A minibinder against an Amaranthaceae cysteine proteinase inhibitor

The starting design is a 67-residue helical minibinder that lays two helices and their connecting loop against a cysteine proteinase inhibitor from the Amaranthaceae, or possibly one domain of it. Nothing here was tested at the bench: the structures and all effects on binding are computed predictions.

Target sequence: MSSSNNLAGGWFPVDPNSPKIQKLARWAVDEENKKPSAYKLEYKGTFKAEEQIVEARNSRISLEAVRVPFAASNKEWHKYQAIVYEDLNNNLELKEFKPLLQANDDECIAVAN

Starting design: NNLTQAELDARARRVFELYTRFIREDDEADDRRKTGDAILDVLRRKYGASDATIEEFRAEVEKILAQ

Computed backbone of the complex, before any changes:
């Protein structure tokens, strides 16, 4: 059995607080806010980040944001997962942006793909 | 496709140069190292670069990591 057979394209953890990850996370929230919605997201931080190198770089970013409804009185913190694709020419695409379901206590479970 | 090893290595070299941009974009040394390792793995497994060529690429990655 070869432990080095983790294929190209495996996800590996990176520093969620790095300036690069924070920039990508903010960009992902800004891209998501371009969609019509009853609220706007305010980025609050990244708590987990992973990268994968294929013929591109994908970043899977677990972030927190606050929903700021246009007409409602309260703001709620929510967790999201974004996948940001970066090609070899540094063009960015938001591939996925979805809420994370919180299991009881501190476990976060991604919404089914 | 029946590329020779020299042709595979030459193609891998061209792709390697594009990938090094990702390393330079990483802020933290540990992340740069992880990105470098992942790049070399792609070049070996997907582009068929020889062990000798991968070692040349590894040396170049180490130079990038040093500065």
């Amino acid at each position: 059995m070869s432990s080095s057979n983790n294929l190209a394209g495996g996800w590996f953890p990176v520093d969620p607080n790095s300036p690069k990850i924070q920039k990508l996370a903010r960009w992902a929230v800004d891209e998501e806010n371009k969609k019509p919605s009853a609220y706007k997201l305010e980025y609050k931080g990244t708590f987990k980040a992973e990268e994968q190198i294929v013929e591109a770089r994908n970043s899977r970013i677990s972030l927190e944001a606050v929903r700021v409804p246009f007409a409602a009185s309260n703001k709620e913190w929510h967790k999201y997962q974004a996948i940001v694709y970066e090609d070899l020419n540094n063009n960015l695409e938001l591939k996925e942006f979805k809420p994370l379901l919180q299991a009881n206590d501190d476990e976060c479970i991604a919404v089914a793909n | 496709n029946n590329l020779t090893q020299a042709e595979l290595d030459a193609r891998a070299r061209r792709v390697f140069e594009l990938y090094t941009r990702f390393i330079r974009e990483d802020d933290e040394a540990d992340d740069r190292r992880k990105t470098g390792d992942a790049i070399l793995d792609v070049l070996r497994r997907k582009y068929g670069a020889s062990d000798a060529t991968i070692e040349e690429f590894r040396a170049e990655v180490e130079k990038i990591l040093a500065q």

On the binder's first helix, Leu18, Tyr19 and Phe22 cover the target's Ile53 to Arg57 stretch and nearby Leu88. An acidic loop, Glu25 to Glu28, faces target Asp15, Pro19, Lys20 and Arg57. The second helix runs along target Val14, Phe12 and Ile53 toward the target's amino terminus.

Each mutant carries one or more swaps and is compared with the reference, the best design so far. Target residues are always marked as such; all others belong to the binder.

1. Glu25Thr brings a large predicted loss. In the starting design, this loop glutamate forms a salt bridge with target Arg57 while lying near the like-charged target Glu86. The mutant has no reliable placement on the target. Threonine removes the charge and adds a branch beside the backbone, and either change might unsettle the loop in this setting.

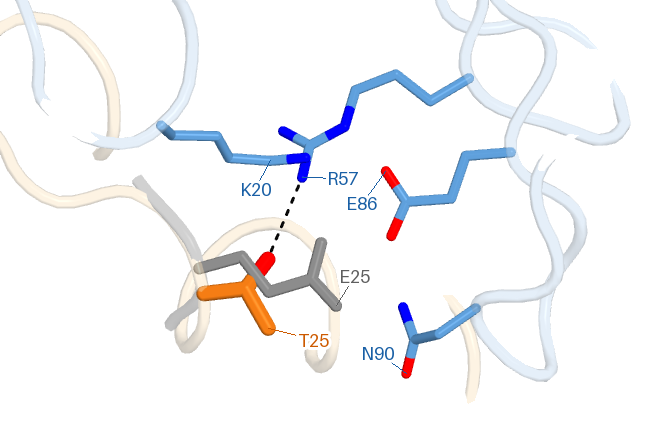
Glu25Thr near target Lys20, Arg57 and Glu86, with the old side chain gray, the new one orange and target residues blue. Here and below, any dashes link polar atoms that lie close in one sampled model; the text counts only contacts that most of the models share.

2. Lys34Trp underperforms badly in silico. From the second helix, the lysine rests on target Phe12 and hydrogen-bonds to the backbone of target Pro13. With tryptophan, the binding mode becomes uncertain. A rigid ring system probably cannot copy a flexible chain that offers both a nonpolar flank and a donor at its tip.

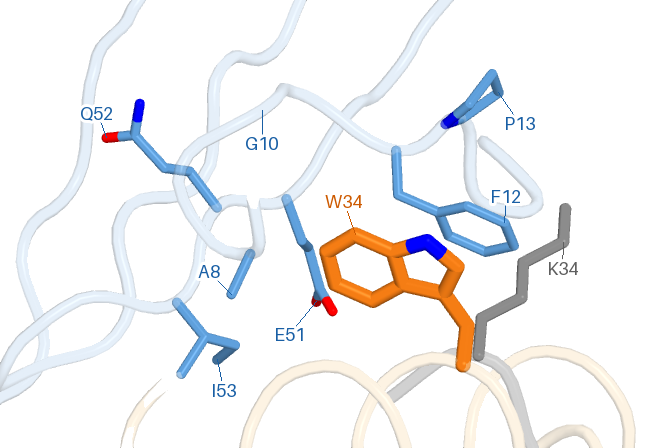
Lys34Trp with target Phe12, Pro13 and Ile53.

3. Asp27Glu gives a predicted loss. The loop aspartate lies against target Pro19 and accepts a hydrogen bond from the backbone of target Lys20, at the start of a helix. No dependable pose emerges for the mutant. Since the charge is unchanged, the extra methylene may carry the carboxylate past its partner.

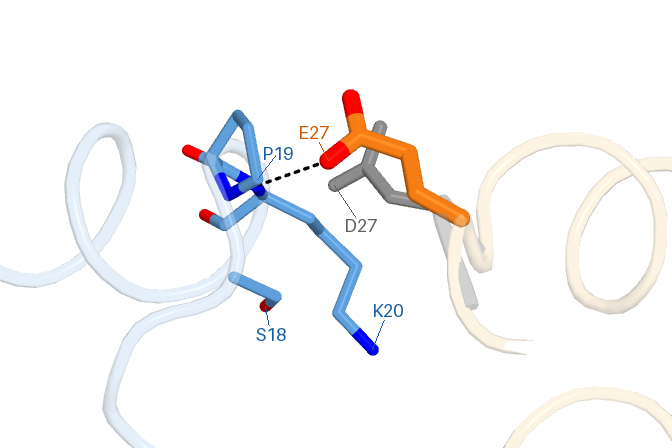
Asp27Glu beside target Ser18, Pro19 and Lys20.

4. Asp27Tyr, Glu28Val, Asp41Ser and Lys46His together underperform in silico, with no settled pose. Tyrosine replaces the carboxylate that engages the backbone of target Lys20, and valine removes an acid lying against target Asp15. On the second helix, Asp41 bonds to the backbone of target Ala8, while Lys46 only grazes target Glu55. Position 27 is a plausible culprit given the previous mutant, but it is not isolated here.

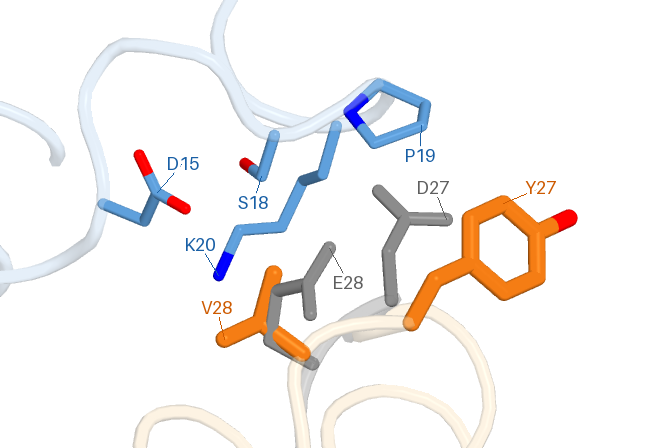
Asp27Tyr and Glu28Val near target Asp15, Pro19 and Lys20.

5. Combining Tyr19His with Phe22Ala produces a large predicted loss. Tyr19 covers target Ile53, Glu55 and Leu88 and bonds to the backbone of target Val54. Phe22 nestles among target Ala56, Arg57, Glu86 and Leu88. The mutant cannot be placed with confidence, plausibly because a smaller, more polar ring and a methyl group leave this patch poorly filled.

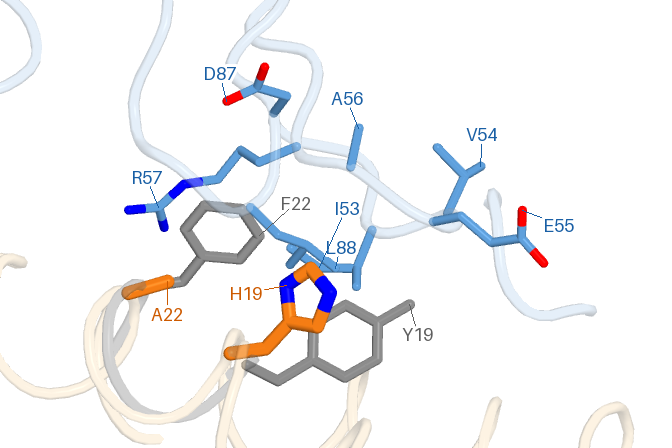
Tyr19His and Phe22Ala, laid onto the earlier design's pose, with target Ile53, Glu55, Arg57 and Leu88.

6. Leu18Ile with Asp31Asn is a predicted loss, and the docking is uncertain. In the reference, Leu18 touches target Leu88, while Asp31 sits on target Val14 and bonds to the backbone of target Asp15. Isoleucine is less comfortable in a helix than leucine, and an amide accepts hydrogen bonds more weakly than a carboxylate. Either could be responsible.

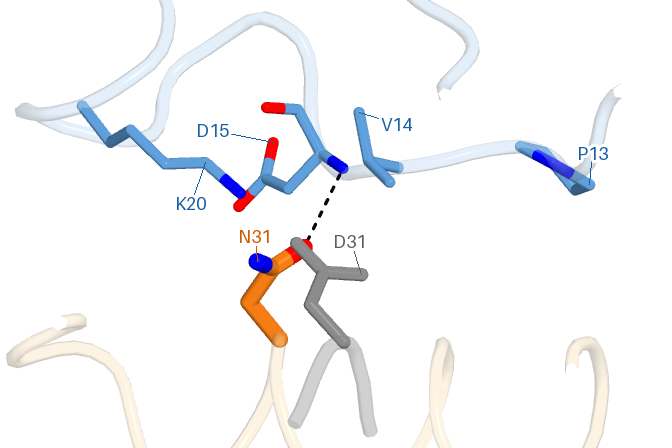
Asp31Asn beside target Pro13, Val14 and Asp15.

7. The mutant carrying Ala6Glu, Glu28Asp, Asp31His and Arg58Glu underperforms by a wide margin in silico. Ala6 and Arg58 have no lasting contact with the target. Position 28, beside target Asp15, stays acidic, while position 31 loses the carboxylate that bonds to that residue's backbone. That bond may matter, though without a trustworthy pose the blame cannot be apportioned.

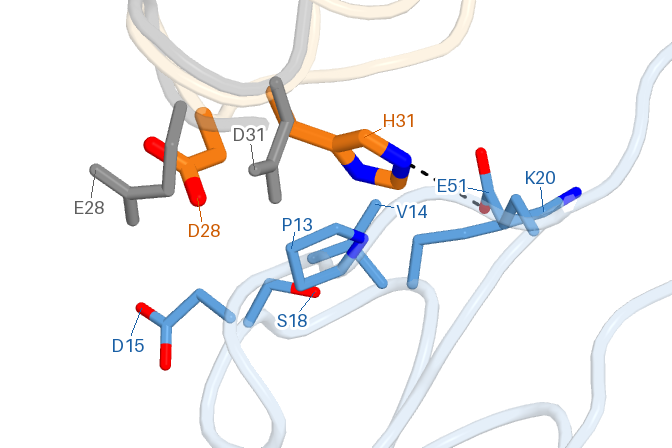
Asp31His and Glu28Asp near target Val14, Asp15 and Ser18.

8. Arg45Ile yields a predicted gain. Late in the second helix, arginine reaches out to the backbone of target Ser4; isoleucine instead packs against target Asn6 and Ala8. A compact nonpolar contact seems to suit this terminal segment better than a hydrogen bond from a long, mobile side chain. The mutant becomes the reference.

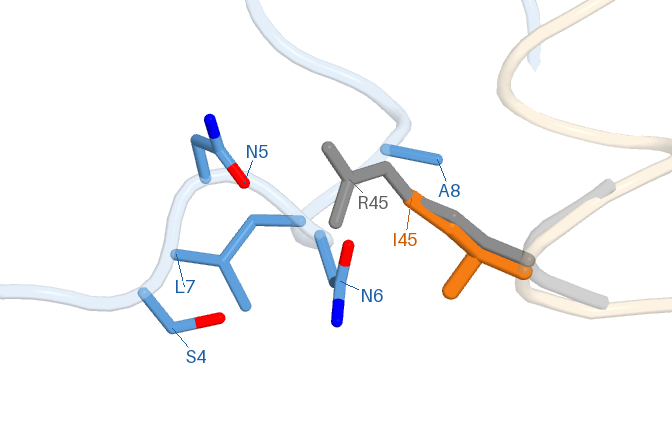
Arg45Ile along target Ser4, Asn6 and Ala8.

9. Tyr19Met with Arg21His outperforms the reference in silico. Methionine keeps the packing on target Ile53 and Glu55 but gives up tyrosine's contacts with target Leu88 and the Val54 backbone. Histidine retains arginine's contact and hydrogen bond with target Asn90, and lies against target Leu88 instead of bonding to its backbone. Tyr47 also gains packing on target Glu55. The lost hydrogen bonds appear dispensable, though neither swap can take sole credit. Both are carried forward.

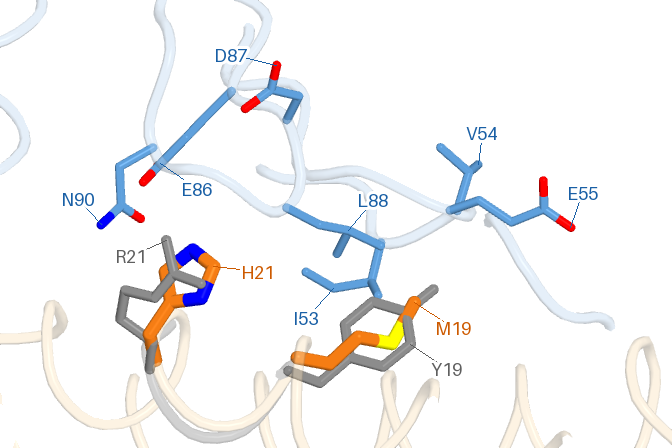
Tyr19Met and Arg21His with target Ile53, Glu55, Leu88 and Asn90.

10. Glu28Asp and Ile39Leu cause a large predicted loss. The shorter acid withdraws from the like-charged target Asp15 and finds no other steady partner. On the second helix, position 39 only brushes target Ile53 before and after, while Met19 slips off that residue. These modest changes do not explain so large a drop.

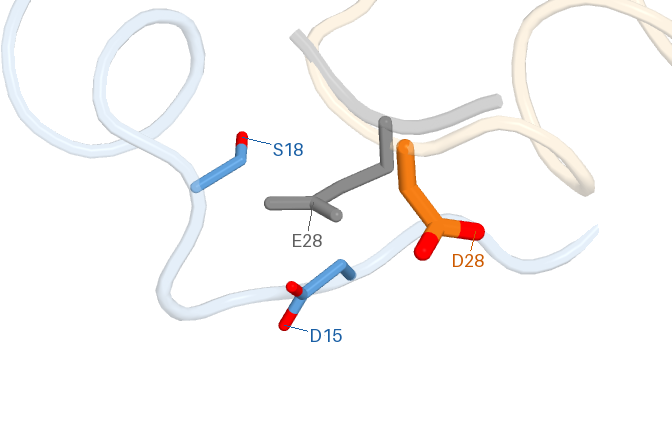
Glu28Asp near target Asp15 and Ser18.

11. With Leu18Val and Ile39Lys, the predicted loss is again large, and no convincing pose remains. Valine is shorter than the leucine that reaches target Leu88, and it favors a helix less. Lysine puts a charge at a nonpolar position on the fringe of target Ile53, where it might also disturb the binder's own packing.

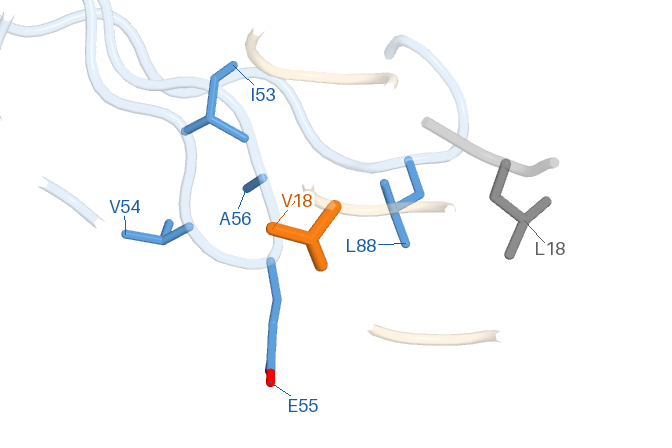
Leu18Val, laid onto the earlier design's pose, near target Ala56 and Leu88.

12. Met19His plus Glu28Tyr underperforms heavily in silico. Histidine replaces the methionine lying on target Ile53 and Glu55, and a bulky ring replaces the acid near target Asp15. The model cannot seat this mutant reliably. Histidine at 19 and an ill-defined complex coincide here as in mutant 5, but always alongside another swap.

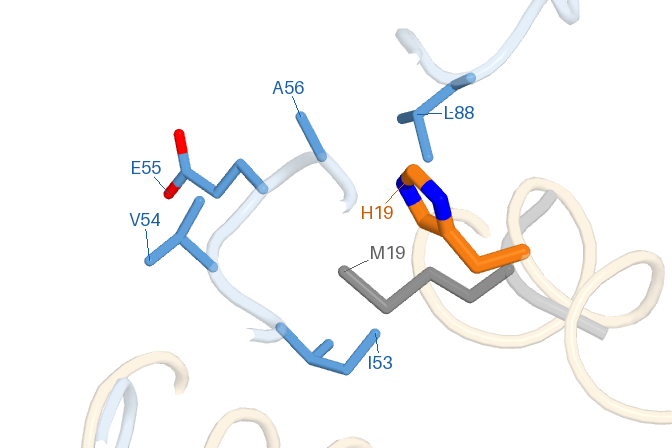
Met19His, laid onto the earlier design's pose, with target Ile53, Glu55 and Leu88.

13. Leu18Lys, Glu28Thr, Asp41Arg and Tyr47Phe together deliver a predicted gain. Lysine still packs on target Leu88, presumably through its methylenes. Threonine rests on target Asp15 without glutamate's charge repulsion. Arg41 skims target Leu7 and Ala8, where aspartate skimmed Ala8, and Phe47 keeps the packing on target Glu55 without tyrosine's hydrogen bond.

Elsewhere, Phe22 adds target Asp87, and Arg24 settles on target Lys20, albeit near the like-charged target Arg57. Met19 leaves target Ile53 and Glu55, and His21 leaves target Leu88. Relief of repulsion may contribute, but no swap is tested alone. All four enter the reference.

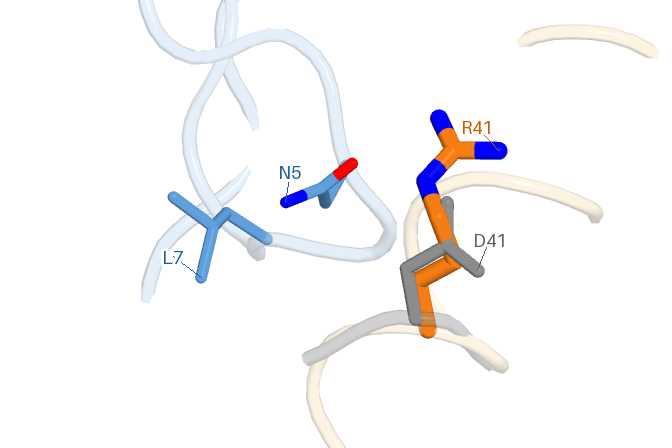
Asp41Arg near target Asn5 and Leu7.

14. Lys18Glu, Phe22Met, Asp26Leu and Asp31Gly add up to a large predicted loss, leaving the complex ill-defined. The charge beside target Leu88 is reversed, and the ring among target Ala56, Arg57 and Glu86 to Leu88 disappears. Leucine cannot keep Asp26's salt bridge, now with target Lys23, and glycine has no side chain for target Val14 and Asp15. Any of these could be costly.

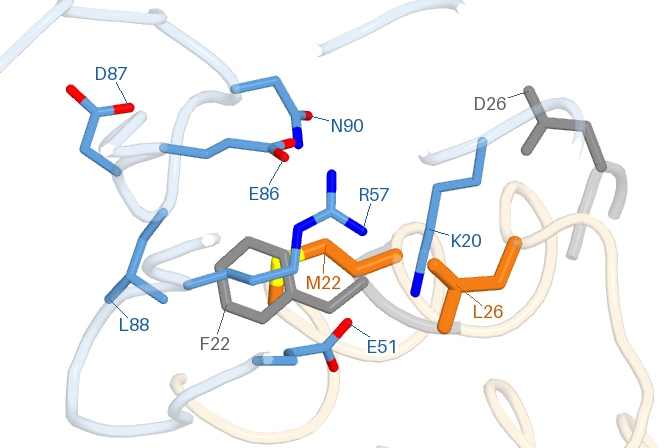
Phe22Met and Asp26Leu, laid onto the earlier design's pose, with target Lys20, Arg57, Glu86 and Leu88.

15. Lys34Phe falls far below the reference in silico, with no credible pose. Phenylalanine could in principle stack on target Phe12, but it cannot donate lysine's hydrogen bond to the backbone of target Pro13. Together with the tryptophan result, this suggests that the site needs a slender donor more than an aromatic partner.

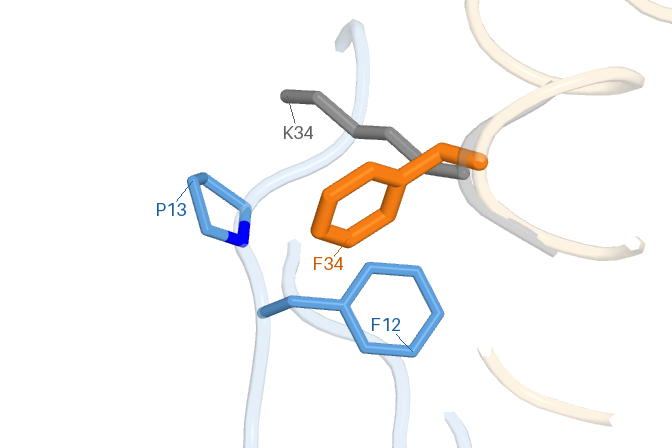
Lys34Phe beside target Phe12 and Pro13.

16. Glu56Arg leaves predicted binding essentially unchanged. The position lies on the third helix, and neither side chain makes steady contact with the target, which probably explains why a charge reversal is tolerated. The swap is not kept.

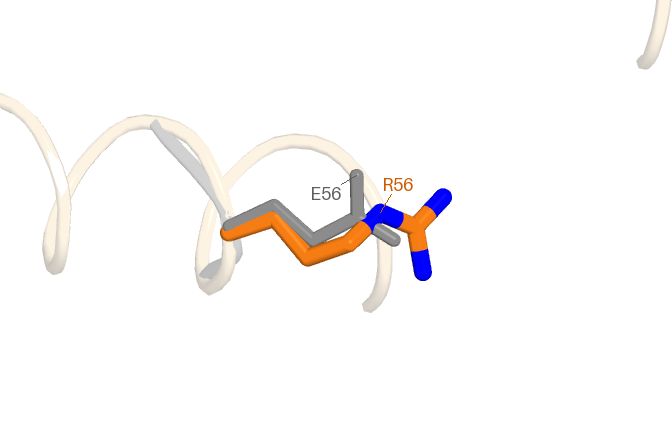
Glu56Arg, with no target residue close enough to be drawn.

17. Asp26Glu, Thr35Ile, Lys46Ile and Phe47Asn result in a large predicted loss. Glu26 still touches target Pro19 but loses aspartate's packing and backbone bond with target Lys20, along with the salt bridge to target Lys23. Ile35 trades a hydrogen bond to target Glu51 for packing on target Phe12. Position 46 shifts from grazing target Glu55 to packing on target Ala8, and Asn47 bonds to target Glu55 where phenylalanine packed.

Val15 gains contact with target Glu55, and Asp27 escapes the like-charged target Glu51, but His21 loses its bond to target Asn90 and Arg24 leaves target Lys20. The new contacts apparently fail to repay the loop's weakened hold.

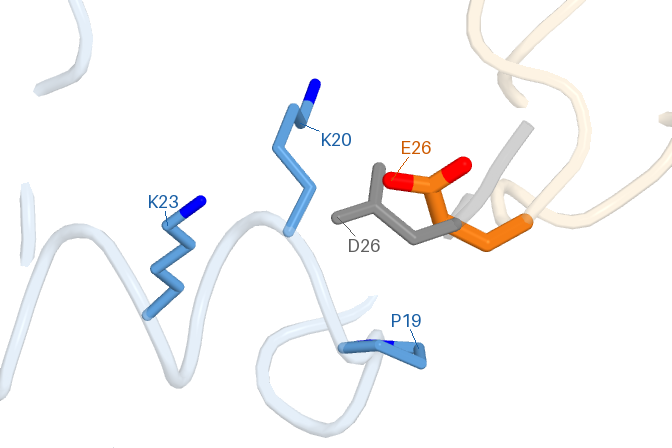
Asp26Glu with target Pro19, Lys20 and Lys23.

18. Glu25Ala with Gly48Lys outperforms the reference in silico. Neither loop position steadily touches the target before or after, since Glu25 has by now lost its starting salt bridge. The only contact change is the loss of Phe22's backbone hydrogen bond to target Arg57, so the contacts do not explain the gain. Loop shape or a less negative overall charge might. Both swaps are kept.

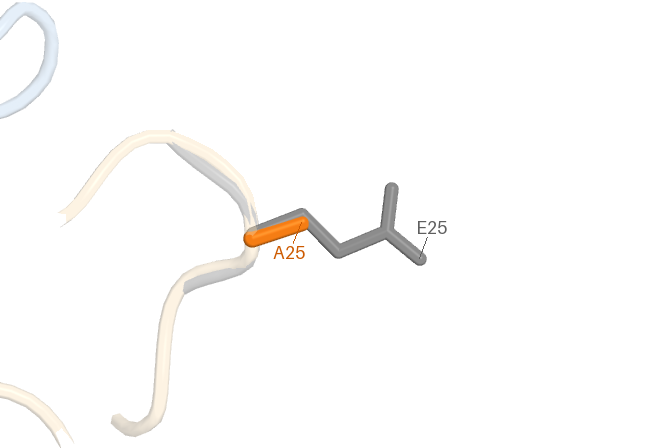
Glu25Ala, with no target residue close enough to be drawn.

This last mutant is the best overall, with a confidently modelled interface and a large predicted gain over the start. It carries Leu18Lys, Tyr19Met, Arg21His, Glu25Ala, Glu28Thr, Asp41Arg, Arg45Ile, Tyr47Phe and Gly48Lys.

Final design: NNLTQAELDARARRVFEKMTHFIRADDTADDRRKTGDAILRVLRIKFKASDATIEEFRAEVEKILAQ

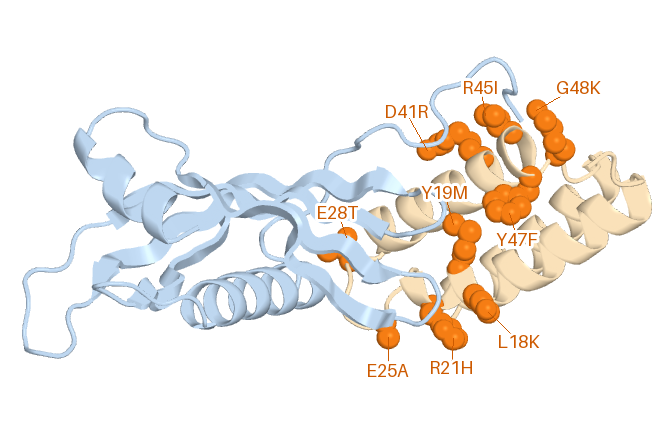
The whole final complex, with the target pale blue, the binder pale orange and side chains that differ from the start as orange spheres.

Against this target, the predictions favor short acids at binder positions 26 and 27, facing target Pro19, Lys20 and Lys23, and an aspartate at 31 for the backbone of target Asp15. They favor lysine at 34, along target Phe12 and Pro13, and phenylalanine at 22, between target Arg57 and Leu88. Compact nonpolar residues suit the second helix: Ala38 and Val42 on target Ile53, and Ile45 on target Asn6 and Ala8. Around these, the best design uses a long side chain at 18 for target Leu88, hydrogen-bonding groups at 21 and 35 for target Asn90 and Glu51, a small neutral residue at 28 and a ring at 47 over target Glu55.

The clearest predicted liabilities, each seen in a single swap, are aromatic rings at 34, a longer acid at 27 and threonine at 25, although alanine is accepted there in the later setting. On the weaker evidence of combined swaps, the predictions also advise against replacing Phe22, Asp26 or Asp31, and against histidine at 19, aspartate at 28 or valine and isoleucine at 18.